# Mutating a minibinder against a phycobilisome protein

The target is a phycobilisome protein, or possibly one domain of it, from unclassified Acaryochloridaceae.

Target sequence: MYTEFEATLRAAEDHYLQPQEKEFFLQQLAALDLGLATYEKLQEQEEEIFQGIANCLQEVIPLDQTQALEQALLRWMSVLRYAAMAMLLNSSVYLERQLLAWLANTAQIDPSQSWDQQVSDGLLRALSKLLTQEQQSLLHPFCSRLKPD

Starting minibinder sequence: NSDEDSPGGKKRRNRKLGGIDFDEMYLKMKPLIKRAHELVDELFKVDKKDRKKAKEVIKKIFEVLEKMKKVN

Predicted complex (target, then binder):
């Protein structure tokens, strides 16, 4: 996104601005607007999303696993925030560095590791319901990095 | 540890791993995106023959893009 925006700006220094260049700039601005709106939506809905996941899973987990579930929820809240930030910055390198370090640190937690799959599944279902197809396309490159493997 | 917030007190203190500040990122990016809109509108209004003004506006747009890349 930024690379193509910058390349078009450099070309525009050397000639009169062409109609297709104007349309490209407007498309880039619209993409920025959509990214910001998507980020704001995630910001507004984060608590409701994870409370909903917690409510569903608490009905089926053993009572002595409640703390393990809470830790998984907190981990995946952090993952959502990293993915949303990476989307807004358009930087998959940022996500990979922060997320991979975070996941490596949590992989040694046996009980919460089993609940991570259920929480991540619930998160992805909530996102597919919450976001428009266009918003999902914007977040999708960073969502595929959220899954192990 | 994840329960450092008191009941009825302030929201979480935005812990570094589980408390990335959604608000801070949004607050920094929103005005930059608005500024990009203003500058592109300005660029569209520059007289085709006024290459000096066009280059000045383009430079300002580059500066906004660089600031967006550095928002953490």
């Amino acid at each position: 996104m930024y690379t193509e925006f910058e390349a078009t700006l450099r070309a525009a220094e050397d000639h009169y601005l062409q109609p297709q260049e104007k349309e490209f700039f407007l498309q880039q601005l619209a993409a920025l607007d959509l990214g910001l709106a998507t980020y704001e939506k995630l910001q507004e809905q984060e608590e409701e999303i994870f409370q909903g996941i917690a409510n569903c899973l608490q009905e089926v987990i053993p009572l002595d696993q409640t703390q393990a579930l809470e830790q998984a929820l907190l981990r995946w809240m952090s993952v959502l925030r990293y993915a949303a930030m990476a989307m807004l910055l358009n930087s998959s390198v940022y996500l990979e560095r922060q997320l991979l370090a975070w996941l490596a640190n949590t992989a040694q937690i046996d009980p919460s590791q089993s609940w991570d799959q259920q929480v991540s599944d619930g998160l992805l279902r909530a996102l597919s319901k919450l976001l428009t197809q266009e918003q999902q396309s914007l977040l999708h490159p960073f969502c595929s990095r959220l899954k192990p493997d | 540890n994840s329960d450092e917030d008191s009941p009825g007190g302030k929201k979480r203190r935005n812990r570094k791993l589980g408390g990335i500040d959604f608000d801070e990122m949004y607050l920094k990016m929103k005005p930059l995106i608005k500024r990009a809109h203003e500058l592109v509108d300005e660029l569209f209004k520059v007289d085709k023959k006024d290459r000096k003004k066009a280059k000045e506006v383009i430079k300002k747009i580059f500066e906004v893009l660089e600031k967006m890349k550095k928002v953490n």

However plausible they seem, the structures and binding effects described here are computed predictions, not measurements.

## Step 1: Y26→F

Y26, in the binder's first helix, rests against target L36, Y39 and E40 and hydrogen-bonds to E40. Y26→F likely makes the binder neither tighter nor looser than the starting design, which remains the running best.

Phenylalanine keeps the same neighbors but loses the hydrogen bond, and the backbone of binder I20 loses its bond to target R81. The ring seems to matter more than its hydroxyl.

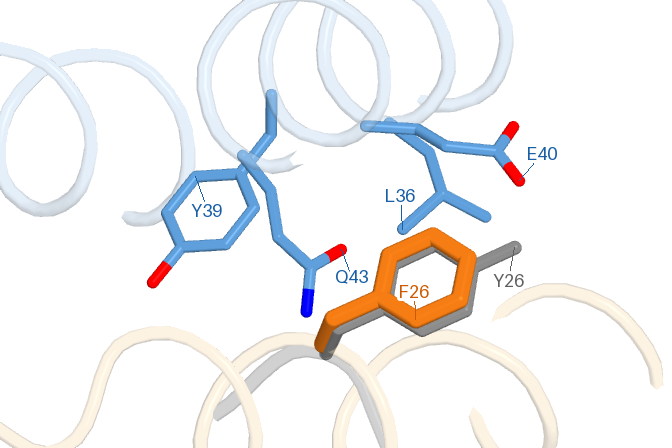
Y26→F, with the old side chain in gray, the new one in orange, and target L36, Y39, E40 and Q43 in blue. Each close-up shows one of several predicted models, with close polar atoms joined by dashes; the text goes by what most predictions agree on, which may be fewer bonds.

## Step 2: M25→S and D41→E

Both positions lie in the binder's first helix. M25 touches target Y39, M85, L88 and L89, while D41 has no lasting partner. In this variant, predicted recognition of the target is improved over the running best, and both mutations are carried forward.

S25 touches only target M85, and E41 stays free. The binder shifts: its F22 reaches target M85, its V71 reaches target L89, and its K30 forms a salt bridge with target E40, while its I20 leaves target R81 and Y82. The smaller serine may let the helix settle differently, but neither mutation can be credited alone.

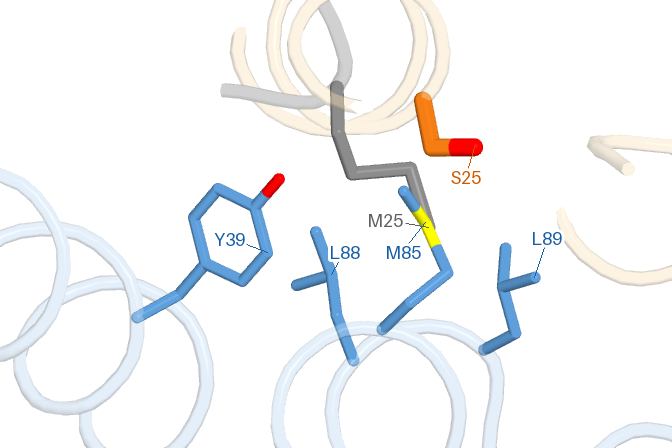
M25→S beside target Y39, M85, L88 and L89.

## Step 3: N14→W

N14 sits in the long loop before the binder's first helix and has no persistent contact with the target. N14→W is predicted to leave an equally good binder, so it is not kept.

The pose changes and the tryptophan meets target L73 and M77. The cost of pinning down a flexible loop may cancel the benefit of covering this hydrophobic surface.

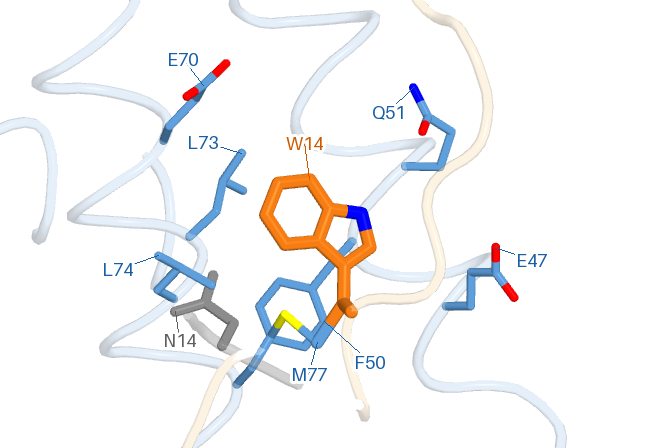
N14→W, with the old binder laid onto the new pose, near target residues including L73, L74 and M77.

## Step 4: R51→E

R51, in the binder's second helix, hydrogen-bonds to the backbone of target A12, E13 and H15 and leans on target Y16. In terms of predicted binding, R51→E is a large step backward from the running best.

Glutamate finds no stable partner. As the binder moves, its F22 loses a backbone hydrogen bond to target Y39 and its L65 leaves target Y2. Where a helix ends, as the target's does here, backbone carbonyls are often free to accept hydrogen bonds. Arginine can donate to them and glutamate cannot, which probably explains the loss.

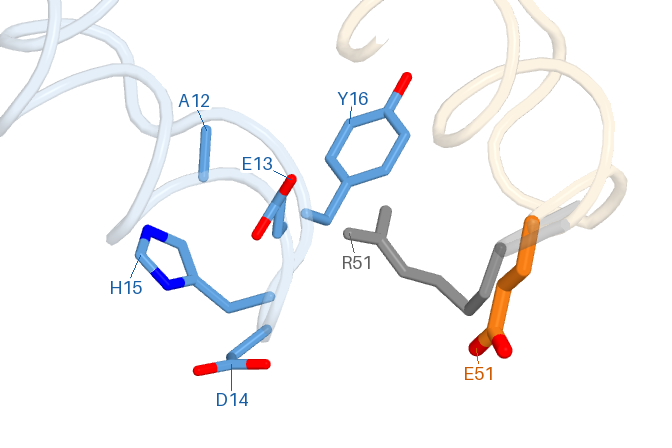
R51→E beside target A12, E13, D14, H15 and Y16.

## Step 5: L65→Q

Farther along the second helix, binder L65 nestles against target Y2 and F5. The L65→Q variant is compared with the running best, and its computed binding is judged far worse.

Glutamine still touches target Y2 and hydrogen-bonds to its backbone, but loses F5. The new polar bond apparently cannot replace the fit of a hydrophobic side chain against aromatic rings.

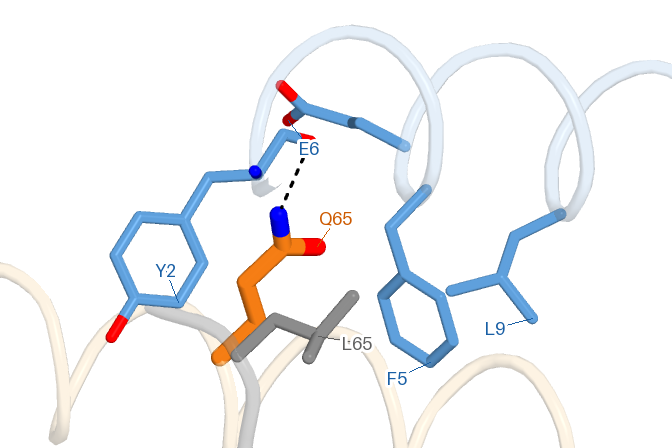
L65→Q with target Y2, F5, E6 and L9.

## Step 6: R15→Q and M29→K

Binder R15, in the long loop, lies near the similarly charged target R81, and M29, in the first helix, touches target L88. Together, R15→Q and M29→K likely make the binder much looser than the running best.

Q15 has no regular partner. K29 stays against target L88 and hydrogen-bonds to its backbone and to target Y2, while the pose shifts and binder K48 leaves target Y16. Placing a charge in hydrophobic surroundings is a plausible cause, although neither mutation is tested alone.

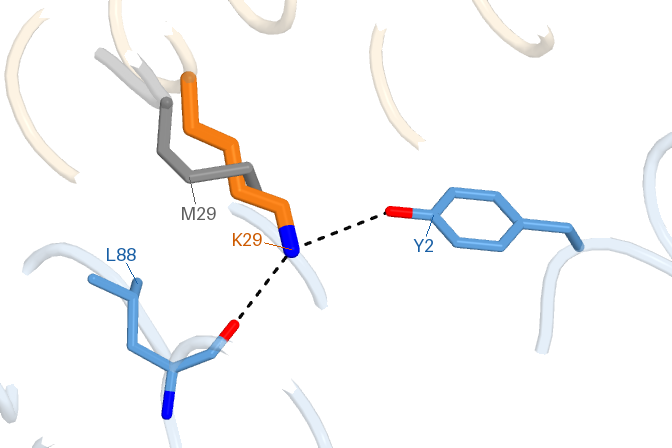
M29→K with target Y2 and L88.

## Step 7: S25→V

Binder S25, introduced in step 2, touches only target M85. In the S25→V variant, modelled recognition of the target is about equal to that of the running best, so serine stays.

Valine adds target Y39. In the altered pose, binder L17 meets target R81 and binder I20 meets target Y82 and M85, but the salt bridge from binder K30 to target E40 breaks. These changes may offset each other.

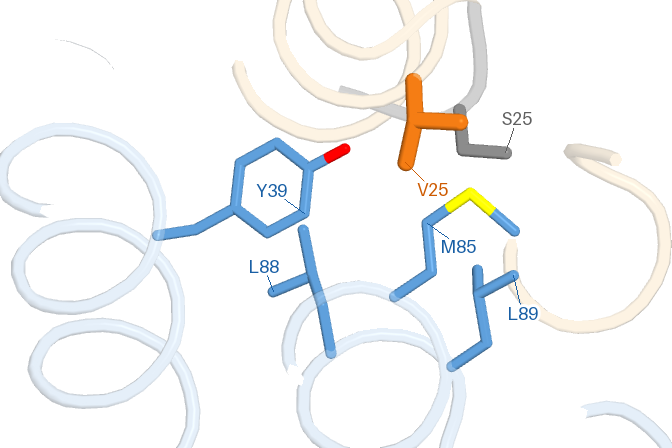
S25→V near target Y39, M85, L88 and L89.

## Step 8: N72→Q

N72, the binder's C-terminal residue, only grazes target L89. N72→Q is expected to leave an equally good binder and is set aside.

The pose shifts, and glutamine brushes target L89, Y94 and R97. Such glancing contacts from a chain end probably contribute little.

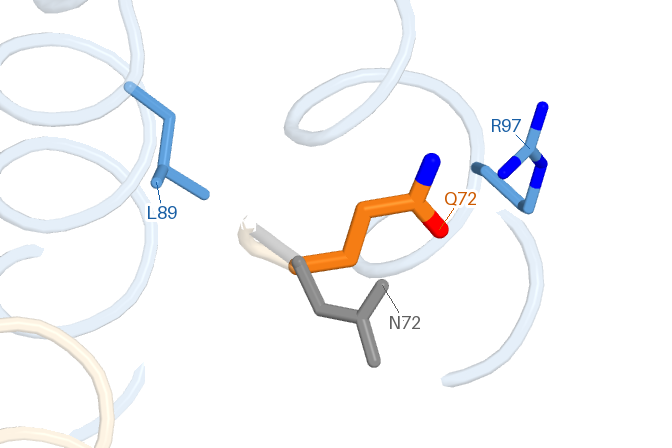
N72→Q near target L89 and R97.

## Step 9: G18→N and R51→A

Binder G18, in the long loop, skims target Y82, while R51 holds the backbone of target A12, E13 and H15 and touches Y16. For predicted binding, this pair is a major setback relative to the running best.

N18 hydrogen-bonds to target Y82, and nearby loop residues gain contacts. A51, however, holds nothing, and in the shifted pose binder L65 and M68 lose target Y2 and L32, respectively. Given step 4, the missing arginine is the likelier cause, suggesting that the harm there goes beyond adding a negative charge.

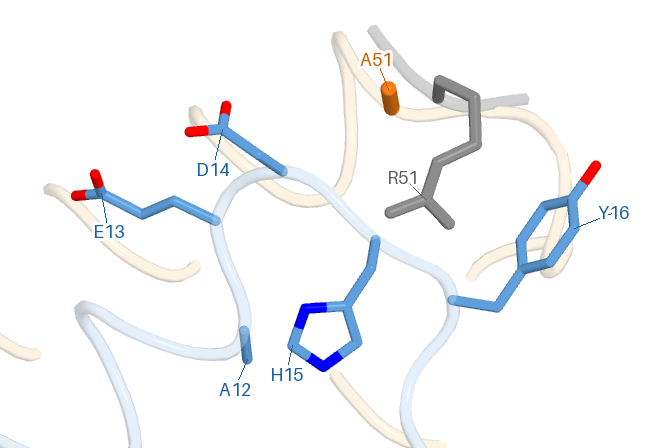
R51→A beside target A12, E13, D14, H15 and Y16.

## Step 10: L65→K

Binder L65 lies against the rings of target Y2 and F5. Weighed against the running best, the L65→K variant is predicted to bind far worse.

The modelled complex is too uncertain for its contacts to be read. Since glutamine also fares badly here, the position probably needs a nonpolar side chain.

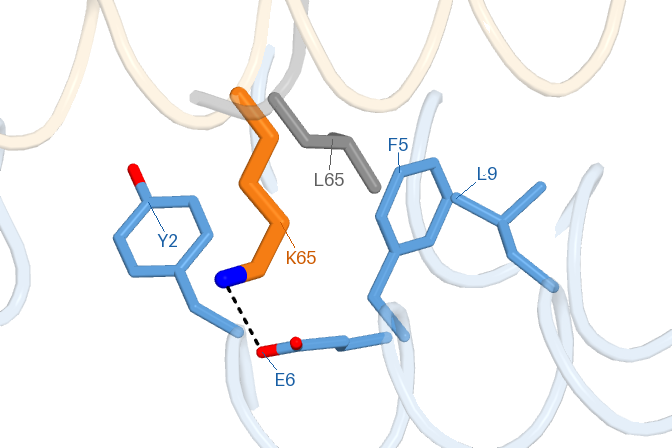
L65→K with target Y2, F5, E6 and L9.

## Step 11: N14→Y and K49→V

Binder N14 has no settled partner, and K49, in the loop between the helices, lightly brushes target Y16. N14→Y with K49→V likely makes binding neither tighter nor looser, and the running best stands.

Neither new side chain engages the target. The pose shifts and binder R51 slips off target Y16, hinting that this contact matters less than the arginine's hydrogen bonds.

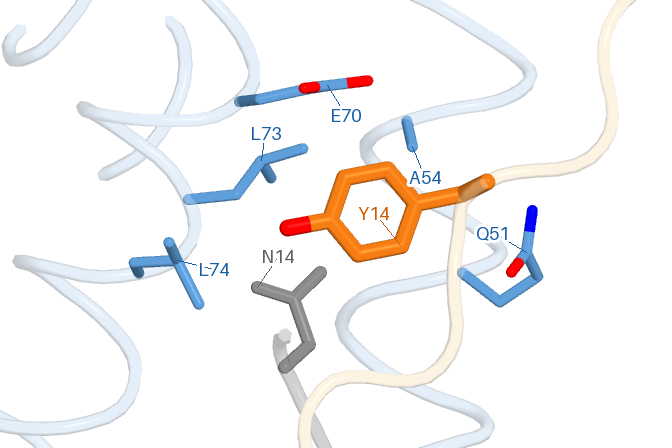
N14→Y, with the old binder laid onto the new pose, near target Q51, A54, E70, L73 and L74.

## Step 12: M29→F

Binder M29 reaches from the first helix to target L88. In the M29→F variant, computed recognition of the target roughly matches that of the running best, so methionine stays.

The ring touches target L88 and L89. With the binder repositioned, its F22 gains target L42, Q43 and E46 but loses M85 and the hydrogen bond to Y39, and its Y26 no longer bonds to target E40. The site seems to tolerate a bulkier hydrophobic group without rewarding it.

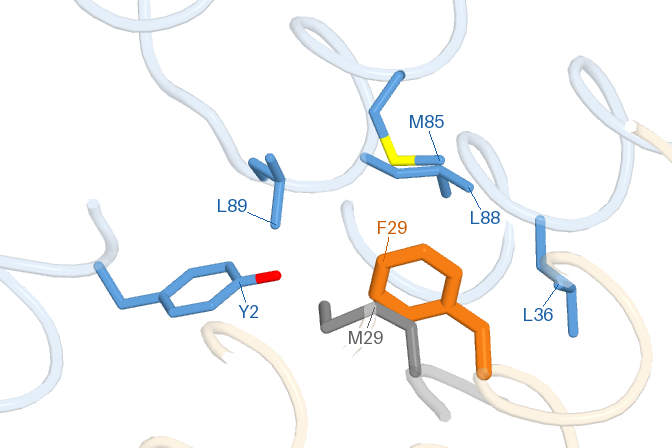
M29→F among target Y2, L36, M85, L88 and L89.

## Step 13: F44→Y

F44, late in the binder's first helix, sits among target L17, K22, F25 and L26. F44→Y is predicted to leave a much weaker binder than the running best.

Y44 hydrogen-bonds with target K22 and E23 and still touches L26, but loses L17 and F25 as the pose shifts. Binder K48 also leaves target Y16. The mostly hydrophobic pocket probably cannot accommodate the added hydroxyl, so the ring is displaced.

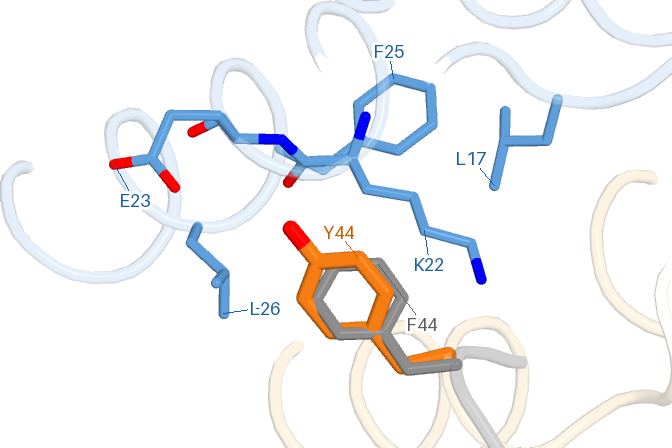
F44→Y with target L17, K22, E23, F25 and L26.

## Step 14: K11→D

K11, in the binder's long loop, makes no sustained contact. In terms of expected binding, K11→D is neither a gain nor a loss relative to the running best, and it is not adopted.

Aspartate is equally unengaged, so the reversed charge is probably too far from the target to matter.

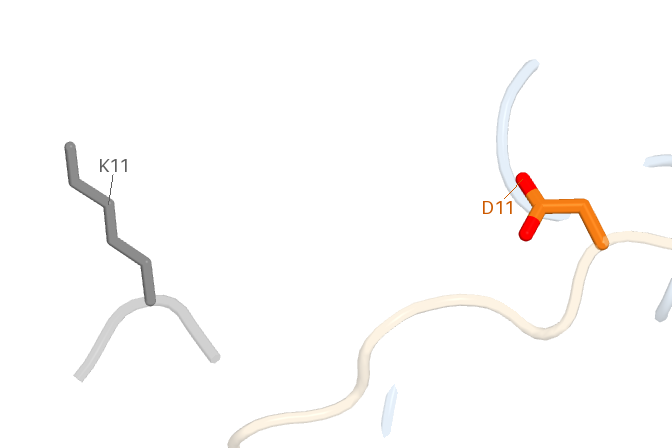
K11→D, with the old binder laid onto the new pose and no target residue close enough to draw.

## Step 15: K10→R and K16→E

Binder K10 and K16 belong to the same loop, and neither holds on to the target. Compared with the running best, the double variant's predicted binding is judged equivalent, so both lysines stay.

The replacements also remain free. Binder N14 gains a hydrogen bond to target R81, another loop contact that appears to be worth little.

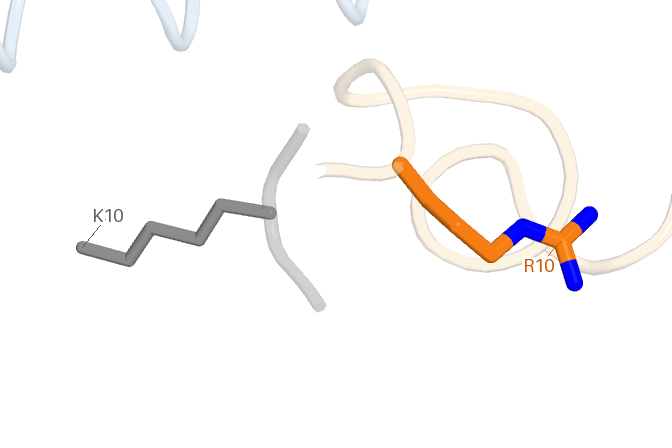
K10→R, with the old binder laid onto the new pose and no target residue within drawing range.

## Step 16: A36→L

A36, in the binder's first helix, only just reaches target L29. A36→L likely makes the binder tighter than the running best, and it is carried forward.

The leucine fits against target F5 and L29. Elsewhere, binder Y26 gains target L88 and binder R51 loses target Y16. The longer side chain probably fills a hydrophobic gap that alanine leaves open, and its helical backbone should need little ordering on binding.

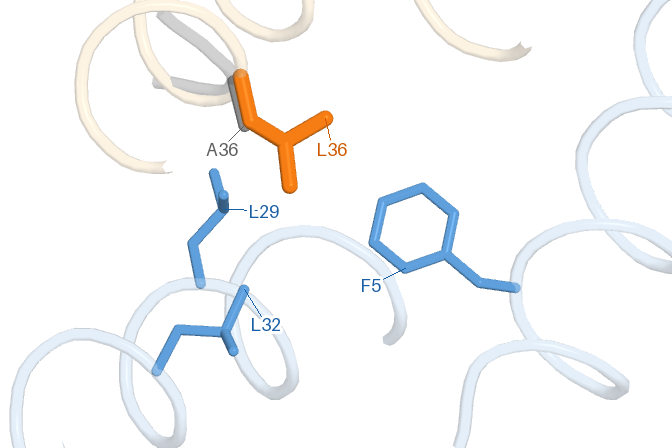
A36→L with target F5, L29 and L32.

## Step 17: F44→W

Binder F44 still occupies the pocket formed by target L17, K22, F25 and L26. In the F44→W variant, predicted recognition of the target is far poorer than in the running best.

Tryptophan retains only target K22, and the binder shifts. Tyrosine and tryptophan both lose target L17 and F25, which suggests a pocket sized for phenylalanine. Being aromatic is apparently not enough.

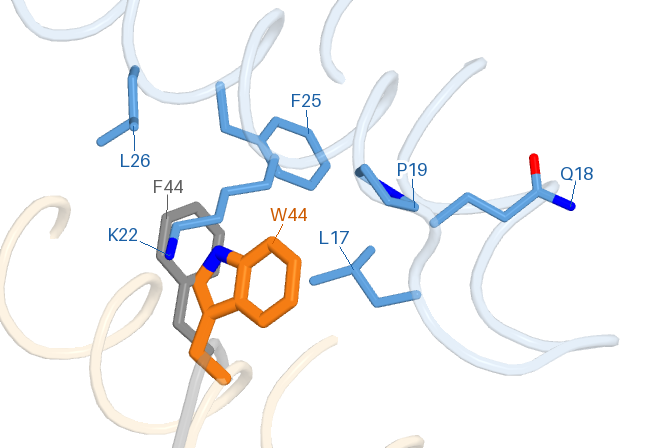
F44→W with target L17, Q18, P19, K22, F25 and L26.

## Step 18: P31→A

P31 lies within the binder's first helix and has no consistent contact with the target. P31→A is expected to leave a stronger binder, and this variant becomes the running best.

Alanine does not engage the target either. Binder R15 gains a salt bridge with target E46, while binder F22 loses its hydrogen bond to target Y39 and binder Y26 leaves target L88. These contacts do not clearly explain the gain. Proline lacks the amide hydrogen used in helical hydrogen bonding, so alanine may steady the helix.

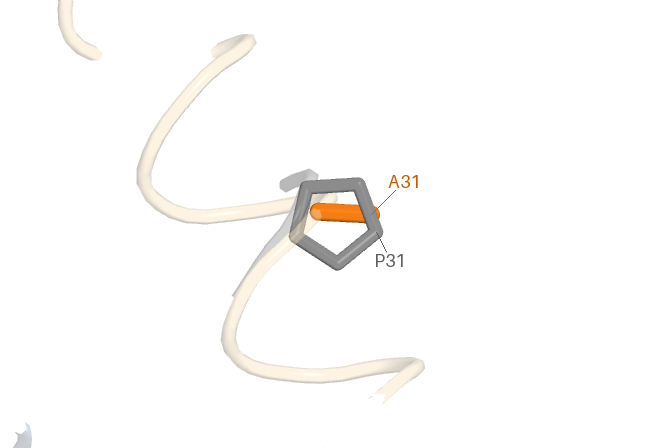
P31→A, with no target residue near enough to be shown.

## Step 19: M29→A and F62→I

Binder M29 now touches target L88 and L89, and F62, in the second helix, lies across target E6, L9 and R10. In terms of modelled binding, the pair is neither a gain nor a loss relative to the running best, and it is not kept.

A29 retains target L88, and I62 keeps the phenylalanine's neighbors. Other contacts come and go: binder K55 reaches target E13, for example, as binder R51 loses its bond to that residue. Both positions seem to accept smaller nonpolar side chains, at least together.

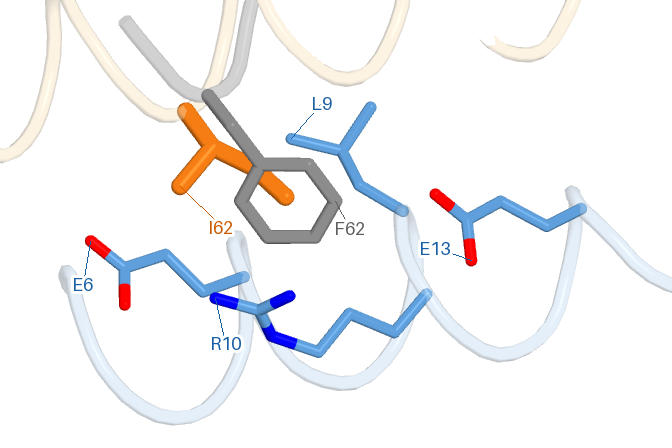
F62→I with target E6, L9, R10 and E13.

## The resulting design

The overall best is the design from step 18, carrying M25→S, P31→A, A36→L and D41→E. It is predicted to bind far better than the starting design, and its interface is modelled with confidence.

Final sequence: NSDEDSPGGKKRRNRKLGGIDFDESYLKMKALIKRLHELVEELFKVDKKDRKKAKEVIKKIFEVLEKMKKVN

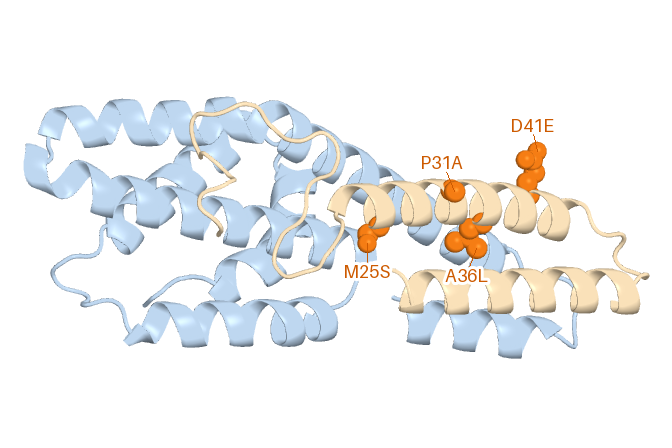
The whole final complex, with the target in pale blue, the binder in pale orange and the side chains that differ from the start as orange spheres.

## What this target wants from a binder

The predictions favor two helices presenting a closely fitted hydrophobic face. Of the binder positions tested, three stand out. Position 44 favors phenylalanine against target L17, K22, F25 and L26. Position 65 favors a nonpolar side chain such as leucine against target Y2 and F5. Position 51 favors arginine, which hydrogen-bonds to the backbone of target A12, E13 and H15.

Predicted binding also benefits from leucine at binder position 36, against target F5 and L29, from alanine in place of proline at 31, and from S25 and E41 as a pair. Binder position 26 accepts tyrosine or phenylalanine, and 29 and 62 tolerate the nonpolar alternatives tried. Changes confined to the binder's loops make little difference.

The predictions argue against enlarging the ring at binder position 44, putting a polar or charged group at 65, removing the arginine at 51 and, less certainly, placing lysine at 29. At 44 and 65, new hydrogen bonds do not appear to repay the loss of hydrophobic fit.